Mutating a minibinder against a TerB family protein

The target is a TerB family tellurite resistance protein from Flavobacteriaceae, or possibly one domain of it.

Target sequence: MDKIGLFSKELSNLYAIAKQVNHYFNGSDISFLSDKDQAILVDYVKFSCANEEQVSRSLRNLEINPGNTTDSIVQEMTENLQEISNQSGLNEEIKAMGYMMSLNRLISYHAANIHILDYYSHEL

Starting minibinder: MSKMSRKEVREQAKKELLEEYLELKARKPDIKKEAKKNGGSREALIKAVKKAHKNDEGMSKDRAAVIAFLLIFDDDDDSLIKYLKE

Here is the predicted structure of the unmutated complex.
Amino acid sequence: MDKIGLFSKELSNLYAIAKQVNHYFNGSDISFLSDKDQAILVDYVKFSCANEEQVSRSLRNLEINPGNTTDSIVQEMTENLQEISNQSGLNEEIKAMGYMMSLNRLISYHAANIHILDYYSHEL
Amino acid sequence: MSKMSRKEVREQAKKELLEEYLELKARKPDIKKEAKKNGGSREALIKAVKKAHKNDEGMSKDRAAVIAFLLIFDDDDDSLIKYLKE
């Protein structure tokens, strides 16, 4: 595998990240979050939806087929968010706090994948 | 912003992004002019997009970078608009 092959694989993975995030938030119950925290979440999903289309265009322009690529880290992170969302018997403030801690980890992972690809695209 | 007590996060995000993108697309000539005035770099374009966005609570640098890409590279087929209306 060469540098272009590695870049293609990682771009396909970024597409998977955005798609999986956007799928998770199609139907999530976030009623336990404050207005401020809901706004942060909505802003993230706006970014992720835009990023899905951005990566889709990049894949098309480069003639890369992402296939059925999935990201197992995002899968585990979104499953954890769903588990927190489904918890009962917790104080809602503590539940919201735990949710936002985990959400910020997901946001950071997503952003790191973008920033790394941006950096290395200039070296090709 | 009203509390969101339902499973509507993605649809709300798509609606807000669509409105935001259409506003910025209408201002694309002004955004390109501002970016060119400041050197025409990627960073100049990102700053021009953020400046054109009127909300002081702000568009993040990362979201502005994605929007800048979408405005410049593929506006002929309106693919983001089509995606957001699905």

Every structure and every change in binding described here comes from computation, not from measurement.

The first design carries Leu17Met, and predicted affinity decreases. In the binder's first helix, Leu17 rests against the target's Lys46, Cys49 and Ala50. Methionine keeps Lys46 and Ala50 but lets go of Cys49, and the binder's Leu70 also loses Ala50. Branched leucine probably fills this patch better than a slender, flexible chain does. The starting sequence remains the working design.

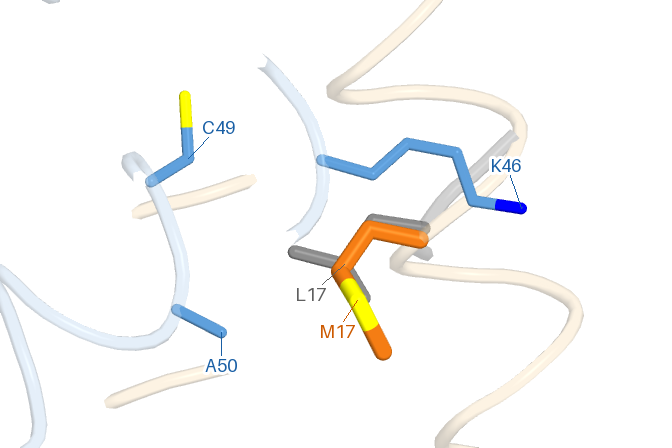
Leu17Met beside the target's Lys46, Cys49 and Ala50, with the old side chain gray, the new one orange and target residues blue. Here and below, any dashes link polar atoms that lie close in one sampled model; the text counts only contacts that most of the models share.

Gln12Ser, in the same helix, is predicted to be neutral. Glutamine lies against the target's Val42, while the shorter serine only grazes it, so that contact seems to contribute little. Elsewhere, the binder's Glu57 comes close to the target's Asp43, a pairing of like charges. Gln12 stays.

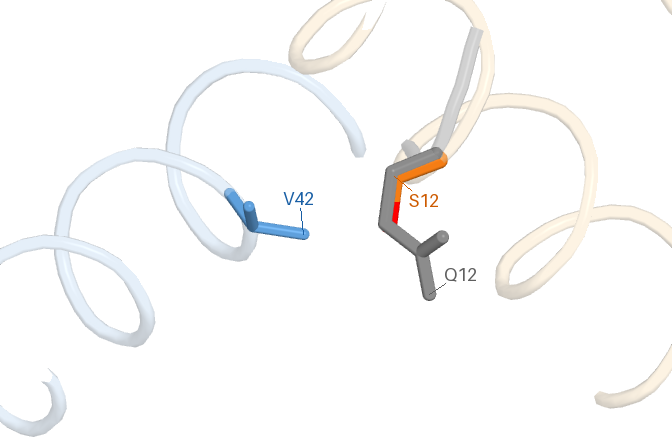
Gln12Ser next to the target's Val42.

With Val66Phe, predicted binding is much weaker, and the complex can no longer be modelled with confidence. Val66, in the third helix, nestles among the target's Phe47, Ala50 and Gln54. A space that suits valine probably has no room for an aromatic ring, and the mutation is dropped.

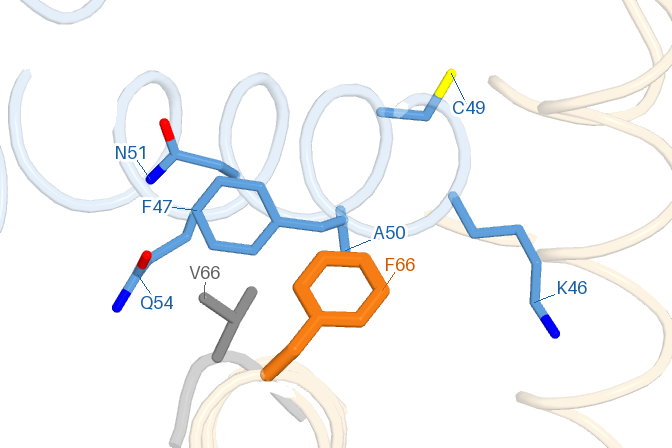
Val66Phe overlaid on the earlier pose, near the target's Phe47, Ala50 and Gln54.

Ser5Gln/Asp62Leu has a strongly negative predicted effect and yields no reliable binding mode. Ser5, in the opening loop, only brushes the target's Asp29. Asp62, in the third helix, touches the target's Phe47 and hydrogen bonds to its His115. Leucine's side chain cannot make that bond, which makes it the likelier culprit, though the two mutations are not separated.

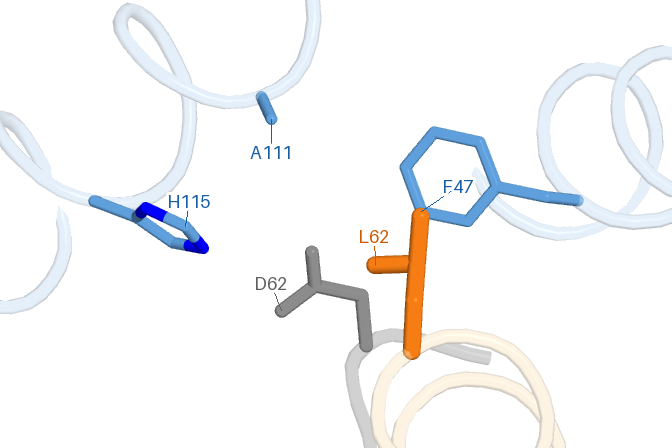
Asp62Leu overlaid on the earlier pose, with the target's Phe47, Ala111 and His115.

Glu8Phe/Lys14Glu changes the first helix twice. Predicted affinity falls sharply, and the binder's placement becomes uncertain. Glu8 has no lasting contact with the target and Lys14 only skims its Cys49, so the old contacts do not explain the result. One possibility is that a new negative charge at position 14 sits badly near the target's Glu52.

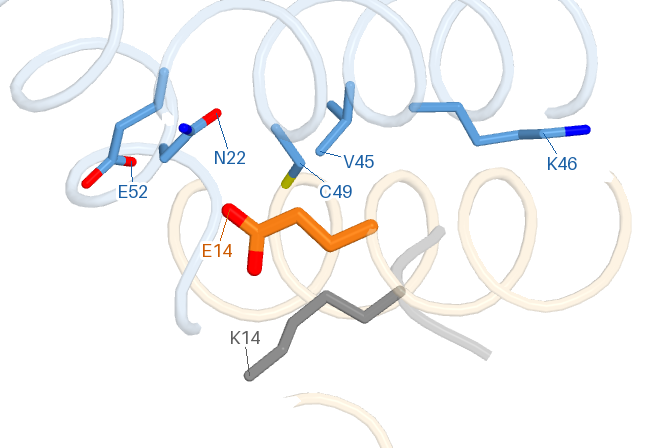
Lys14Glu overlaid on the earlier pose, near the target's Asn22, Cys49 and Glu52.

Leu80Val, in the fourth helix, is predicted to be deleterious. Both side chains lean on the target's Glu53, and the binder's Lys14 even gains a contact with the target's Cys49. The contacts offer no clear cause, but the shorter valine may cover less of the target's surface. Leucine is retained.

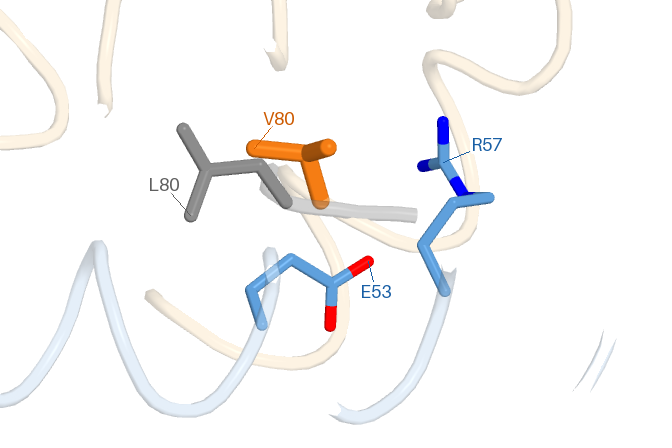
Leu80Val beside the target's Glu53 and Arg57.

For Glu20Phe/Leu80Gln, predicted binding is far weaker, with no trustworthy model of the complex. Glu20, in the first helix, forms a salt bridge with the target's Lys46 that phenylalanine cannot replace. Glutamine, meanwhile, puts a polar amide where leucine lay against the target's Glu53. Either change could be responsible, and neither is kept.

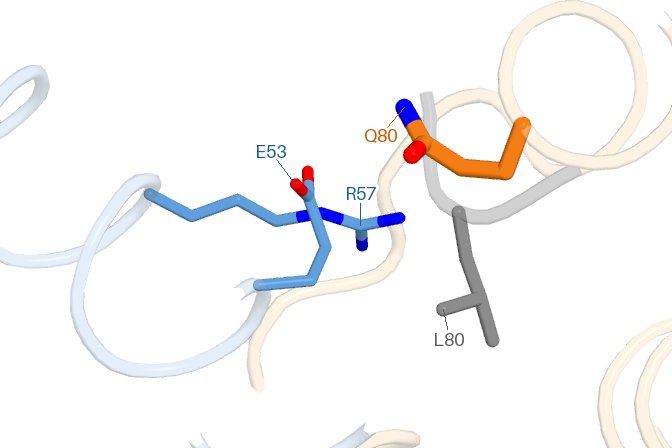
Leu80Gln overlaid on the earlier pose, by the target's Glu53 and Arg57.

With Asp74Asn/Leu80Phe, predicted affinity increases. Asp74, in a binder loop, makes a salt bridge with the target's Arg57 but also sits near the negative Glu53. Neutral asparagine gives up both the bridge and the repulsion, keeping only a faint touch on that arginine. Phe80 still lies against the target's Glu53, now with a broader face.

There are other costs: the binder's Ser79 loses its hydrogen bond to the target's Glu53, and its Tyr83 loses both a contact with the target's Cys49 and a hydrogen bond to Glu52. Less repulsion, better coverage or both may outweigh these losses. The pair becomes the working design.

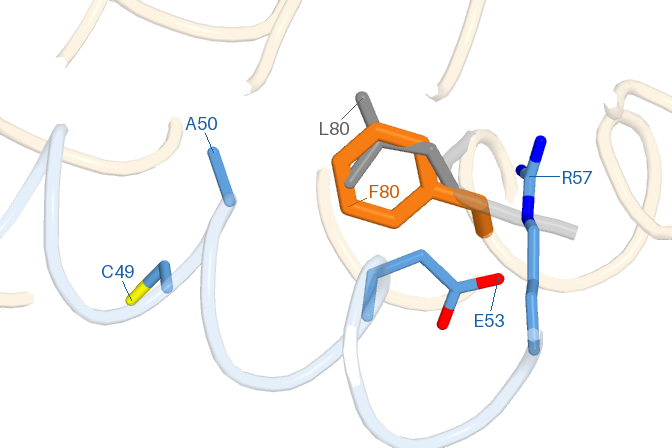
Leu80Phe with the target's Cys49, Ala50, Glu53 and Arg57.

Glu57Arg, in a binder loop, is predicted to be beneficial. The glutamate has no stable partner, whereas arginine reaches the target's Ala39 and Asp43 and forms a salt bridge with the aspartate. It also approaches the target's positive Lys46, but the new pairing apparently outweighs that repulsion. The mutation joins the working design.

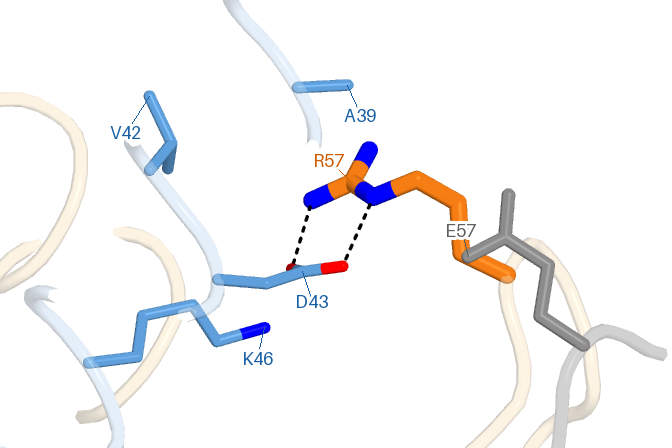
Glu57Arg among the target's Ala39, Val42, Asp43 and Lys46.

Glu8His/Leu17Glu brings a large drop in predicted affinity, and no dependable pose emerges. Glu8 is only in glancing contact with the target's Asn26 and Gly27, while Leu17 covers its Cys49 and Ala50. Burying a carboxylate on that nonpolar patch is probably costly, although the histidine may contribute too. Both are discarded.

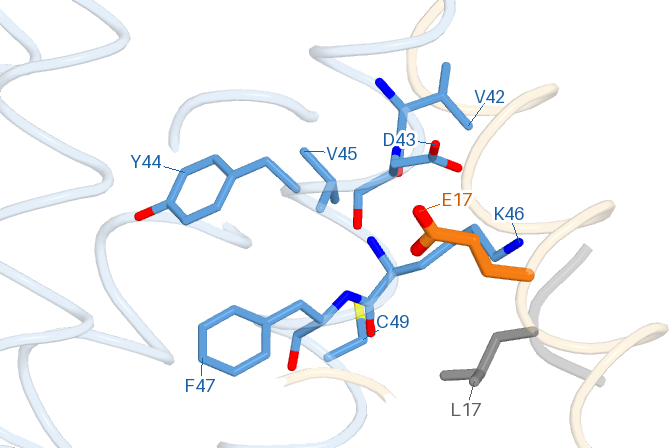
Leu17Glu overlaid on the earlier pose, near the target's Val45, Lys46, Phe47 and Cys49.

The predicted effect of Arg57Tyr/Phe73Trp, both in binder loops, is strongly negative. Tyrosine holds no steady contact, so the salt bridge to the target's Asp43 and the contact with Ala39 disappear. Trp73 keeps the backbone hydrogen bond to the target's Arg57 but loses phenylalanine's contact with Asn61. The result fits the value of a positive charge at binder position 57, though tryptophan may share the blame.

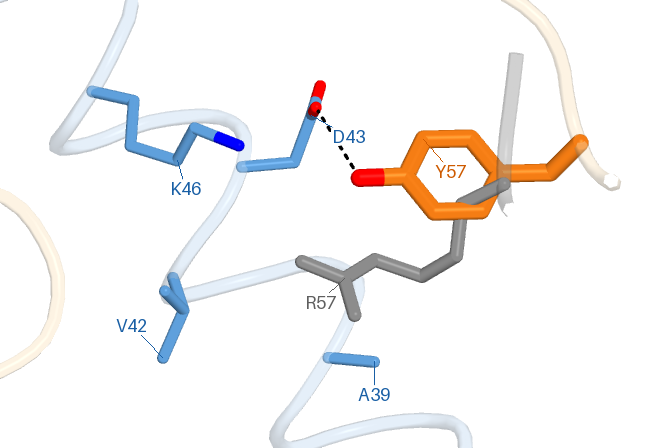
Arg57Tyr near the target's Ala39, Val42, Asp43 and Lys46.

Ser2Arg/Lys3Asn/Arg6Lys/Phe80Asn is predicted to be highly deleterious, leaving the binding mode unresolved. At the binder's N-terminus, Ser2 lightly touches the target's Asp35 and Gln38, Lys3 grazes its Ser31 and Glu92, and Arg6 has no regular partner. Only Phe80 makes a firm contact, with the target's Glu53. Trading its ring for a small polar group is a plausible cause, but it is one change among four.

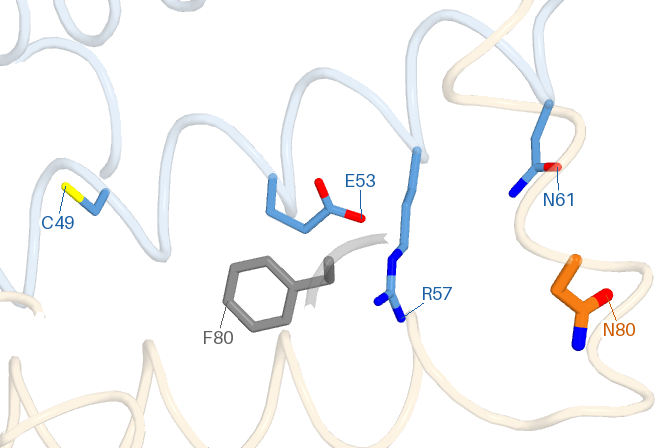
Phe80Asn overlaid on the earlier pose, with the target's Cys49, Glu53, Arg57 and Asn61.

Arg10Lys leaves predicted affinity essentially unchanged. In the first helix, Arg10 contacts the target's Asn26 and makes a backbone-to-backbone hydrogen bond with Phe25. Lysine lies against the target's Asn22 instead, and the binder's Met4 picks up the target's Ile30. The charge is conserved and the exchange of contacts looks even, so the working design keeps arginine.

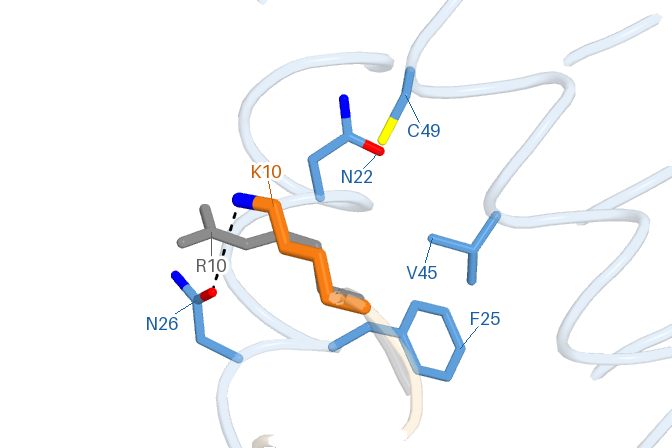
Arg10Lys beside the target's Asn22, Phe25 and Asn26.

Arg63His, in the third helix, is predicted to be neutral as well. Arginine forms a salt bridge with the target's Asp43 but crowds the like charge of Lys46. Histidine sheds both interactions while still resting on the target's Lys46 and Phe47, and the binder's Met4 again gains Ile30. The lost attraction and lost repulsion may roughly cancel. Arg63 stays.

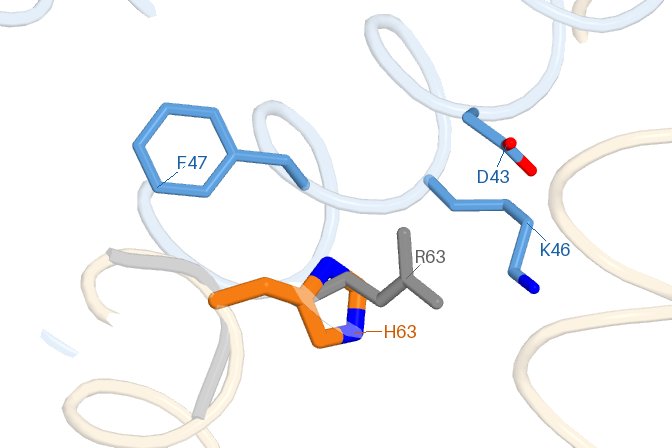
Arg63His with the target's Asp43, Lys46 and Phe47.

Phe69Tyr/Leu70Ile, also in the third helix, makes predicted binding much weaker. Tyr69 keeps the target's Gln54 and adds a hydrogen bond to Ser58. Ile70 keeps the target's Ala50, Glu53 and Gln54, along with the backbone hydrogen bond to its Arg57. Both, however, stop packing against that arginine. New contacts from the binder's Phe80 to the target's Ala50 and from Tyr83 to Glu52 do not compensate. Exact shape seems to matter here, though these modest shifts hardly account for so large a loss.

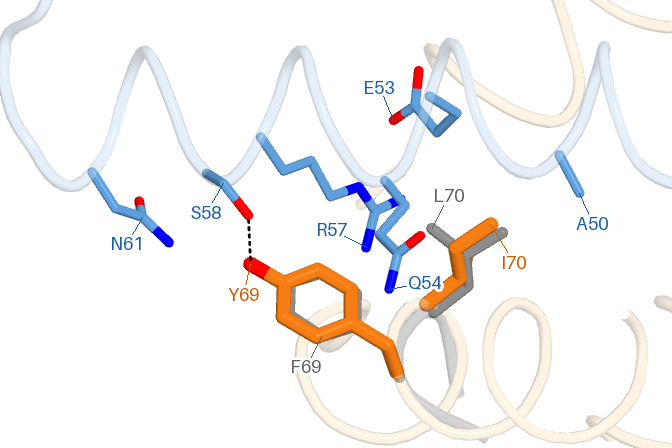
Phe69Tyr/Leu70Ile facing the target's Ala50, Glu53, Gln54, Arg57 and Ser58.

With Ser2Ala/Arg42Leu, predicted affinity decreases steeply and the pose is in doubt. Ser2 has only marginal contact with the target's Asp35 and Gln38. Arg42, in the binder's second helix, makes a salt bridge with the target's Asp118. Leucine cannot pair with that charge, which is the more likely explanation, and the pair is set aside.

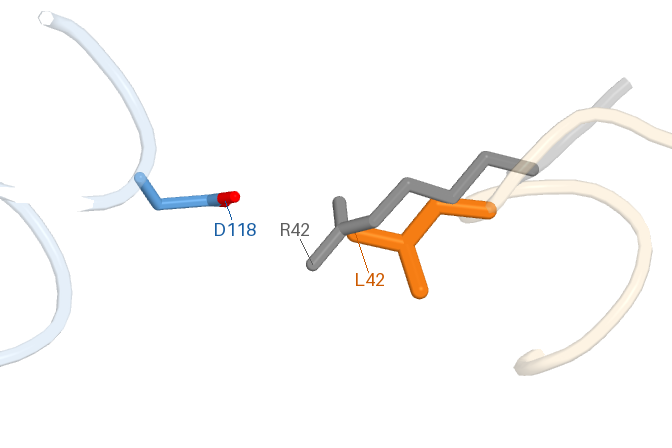
Arg42Leu overlaid on the earlier pose, opposite the target's Asp118.

Tyr21Trp/Phe80His has a large negative predicted effect, again without a credible complex. Tyr21, in the first helix, just reaches the target's Arg57, and tryptophan adds bulk there. Histidine offers the target's Glu53 a smaller, more polar ring than Phe80 does. Every design with a polar residue at position 80 has fared badly so far, but always with other mutations present.

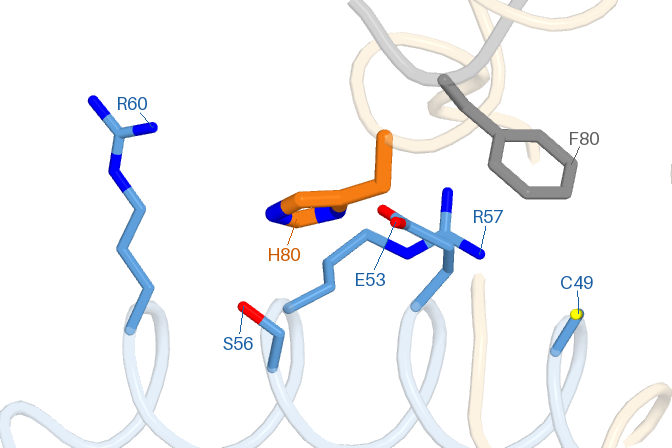
Phe80His near the target's Cys49, Glu53, Arg57 and Arg60.

Ser2Gly/Met4Leu/Arg10Lys/Phe73Gln gives stronger predicted binding. Where Ser2 only skimmed the target's Asp35 and Gln38, Gly2 makes backbone-to-backbone hydrogen bonds with its Ser31 and Leu33. Met4 grazed the target's Ser31, whereas Leu4 forms a backbone hydrogen bond to Gln38. Lys10 exchanges arginine's backbone bond with the target's Phe25 for hydrogen bonds to Asn26 and the Asn22 backbone, and lies along Asn22, Phe25 and Val45.

In contrast, Gln73 only brushes the target's Arg57 and Asn61, losing the backbone bond and packing that phenylalanine had, and the binder's Phe69 slips off that arginine. Since Arg10Lys alone is predicted to be neutral, the gain presumably needs at least one of the other mutations. Glycine's flexibility may let the N-terminus settle onto the target. All four are carried forward.

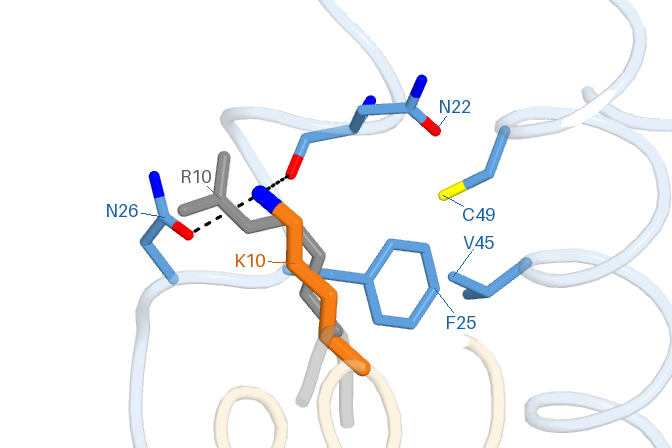
Arg10Lys among the target's Asn22, Phe25, Asn26 and Val45.

This design, Ser2Gly/Met4Leu/Arg10Lys/Glu57Arg/Phe73Gln/Asp74Asn/Leu80Phe relative to the start, is the best overall. Its predicted binding is far stronger than the starting design's, and its interface is modelled with confidence.

Final sequence: MGKLSRKEVKEQAKKELLEEYLELKARKPDIKKEAKKNGGSREALIKAVKKAHKNDRGMSKDRAAVIAFLLIQNDDDDSFIKYLKE

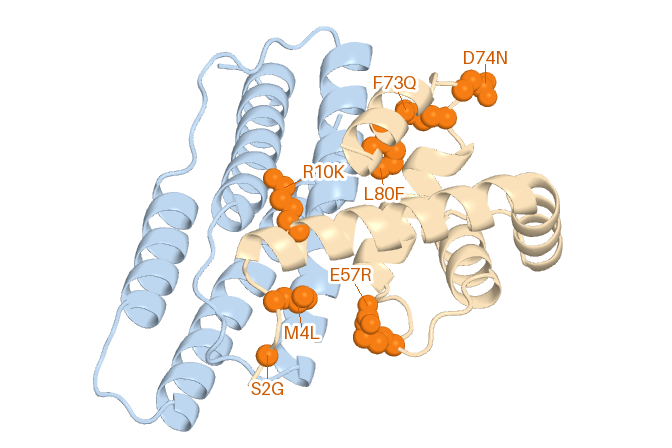
The final complex, with the target pale blue, the binder pale orange and side chains that differ from the start as orange spheres.

The predictions favor a closely fitted nonpolar core along the target helix that runs from Val42 to Arg57. On the binder, that means leucine at 17 over the target's Cys49 and Ala50, compact valine at 66 beside Phe47, phenylalanine and leucine at 69 and 70 near Gln54, and a large hydrophobic residue at 80 against Glu53. Binder positions 12 and 63 look more forgiving.

Around the core, they favor complementary charges and hydrogen bonds. The binder's Glu16 and Glu20 pair with the target's Lys46, its Arg57 with Asp43, its Arg42 with Asp118 and its Asp62 with His115. Its Asp75 and Asp77 engage the target's Arg57, and its N-terminus and Lys10 hydrogen bond to the stretch from Asn22 to Gln38.

The clearest things to avoid are bulk at binder position 66, methionine at 17 and valine at 80. On the less certain evidence of combined mutations, the predictions also disfavor a negative charge at 14 or 17, polar residues at 80, reshaping 69 and 70, and swapping the charged residues at 20, 42, 57 or 62 for hydrophobic ones.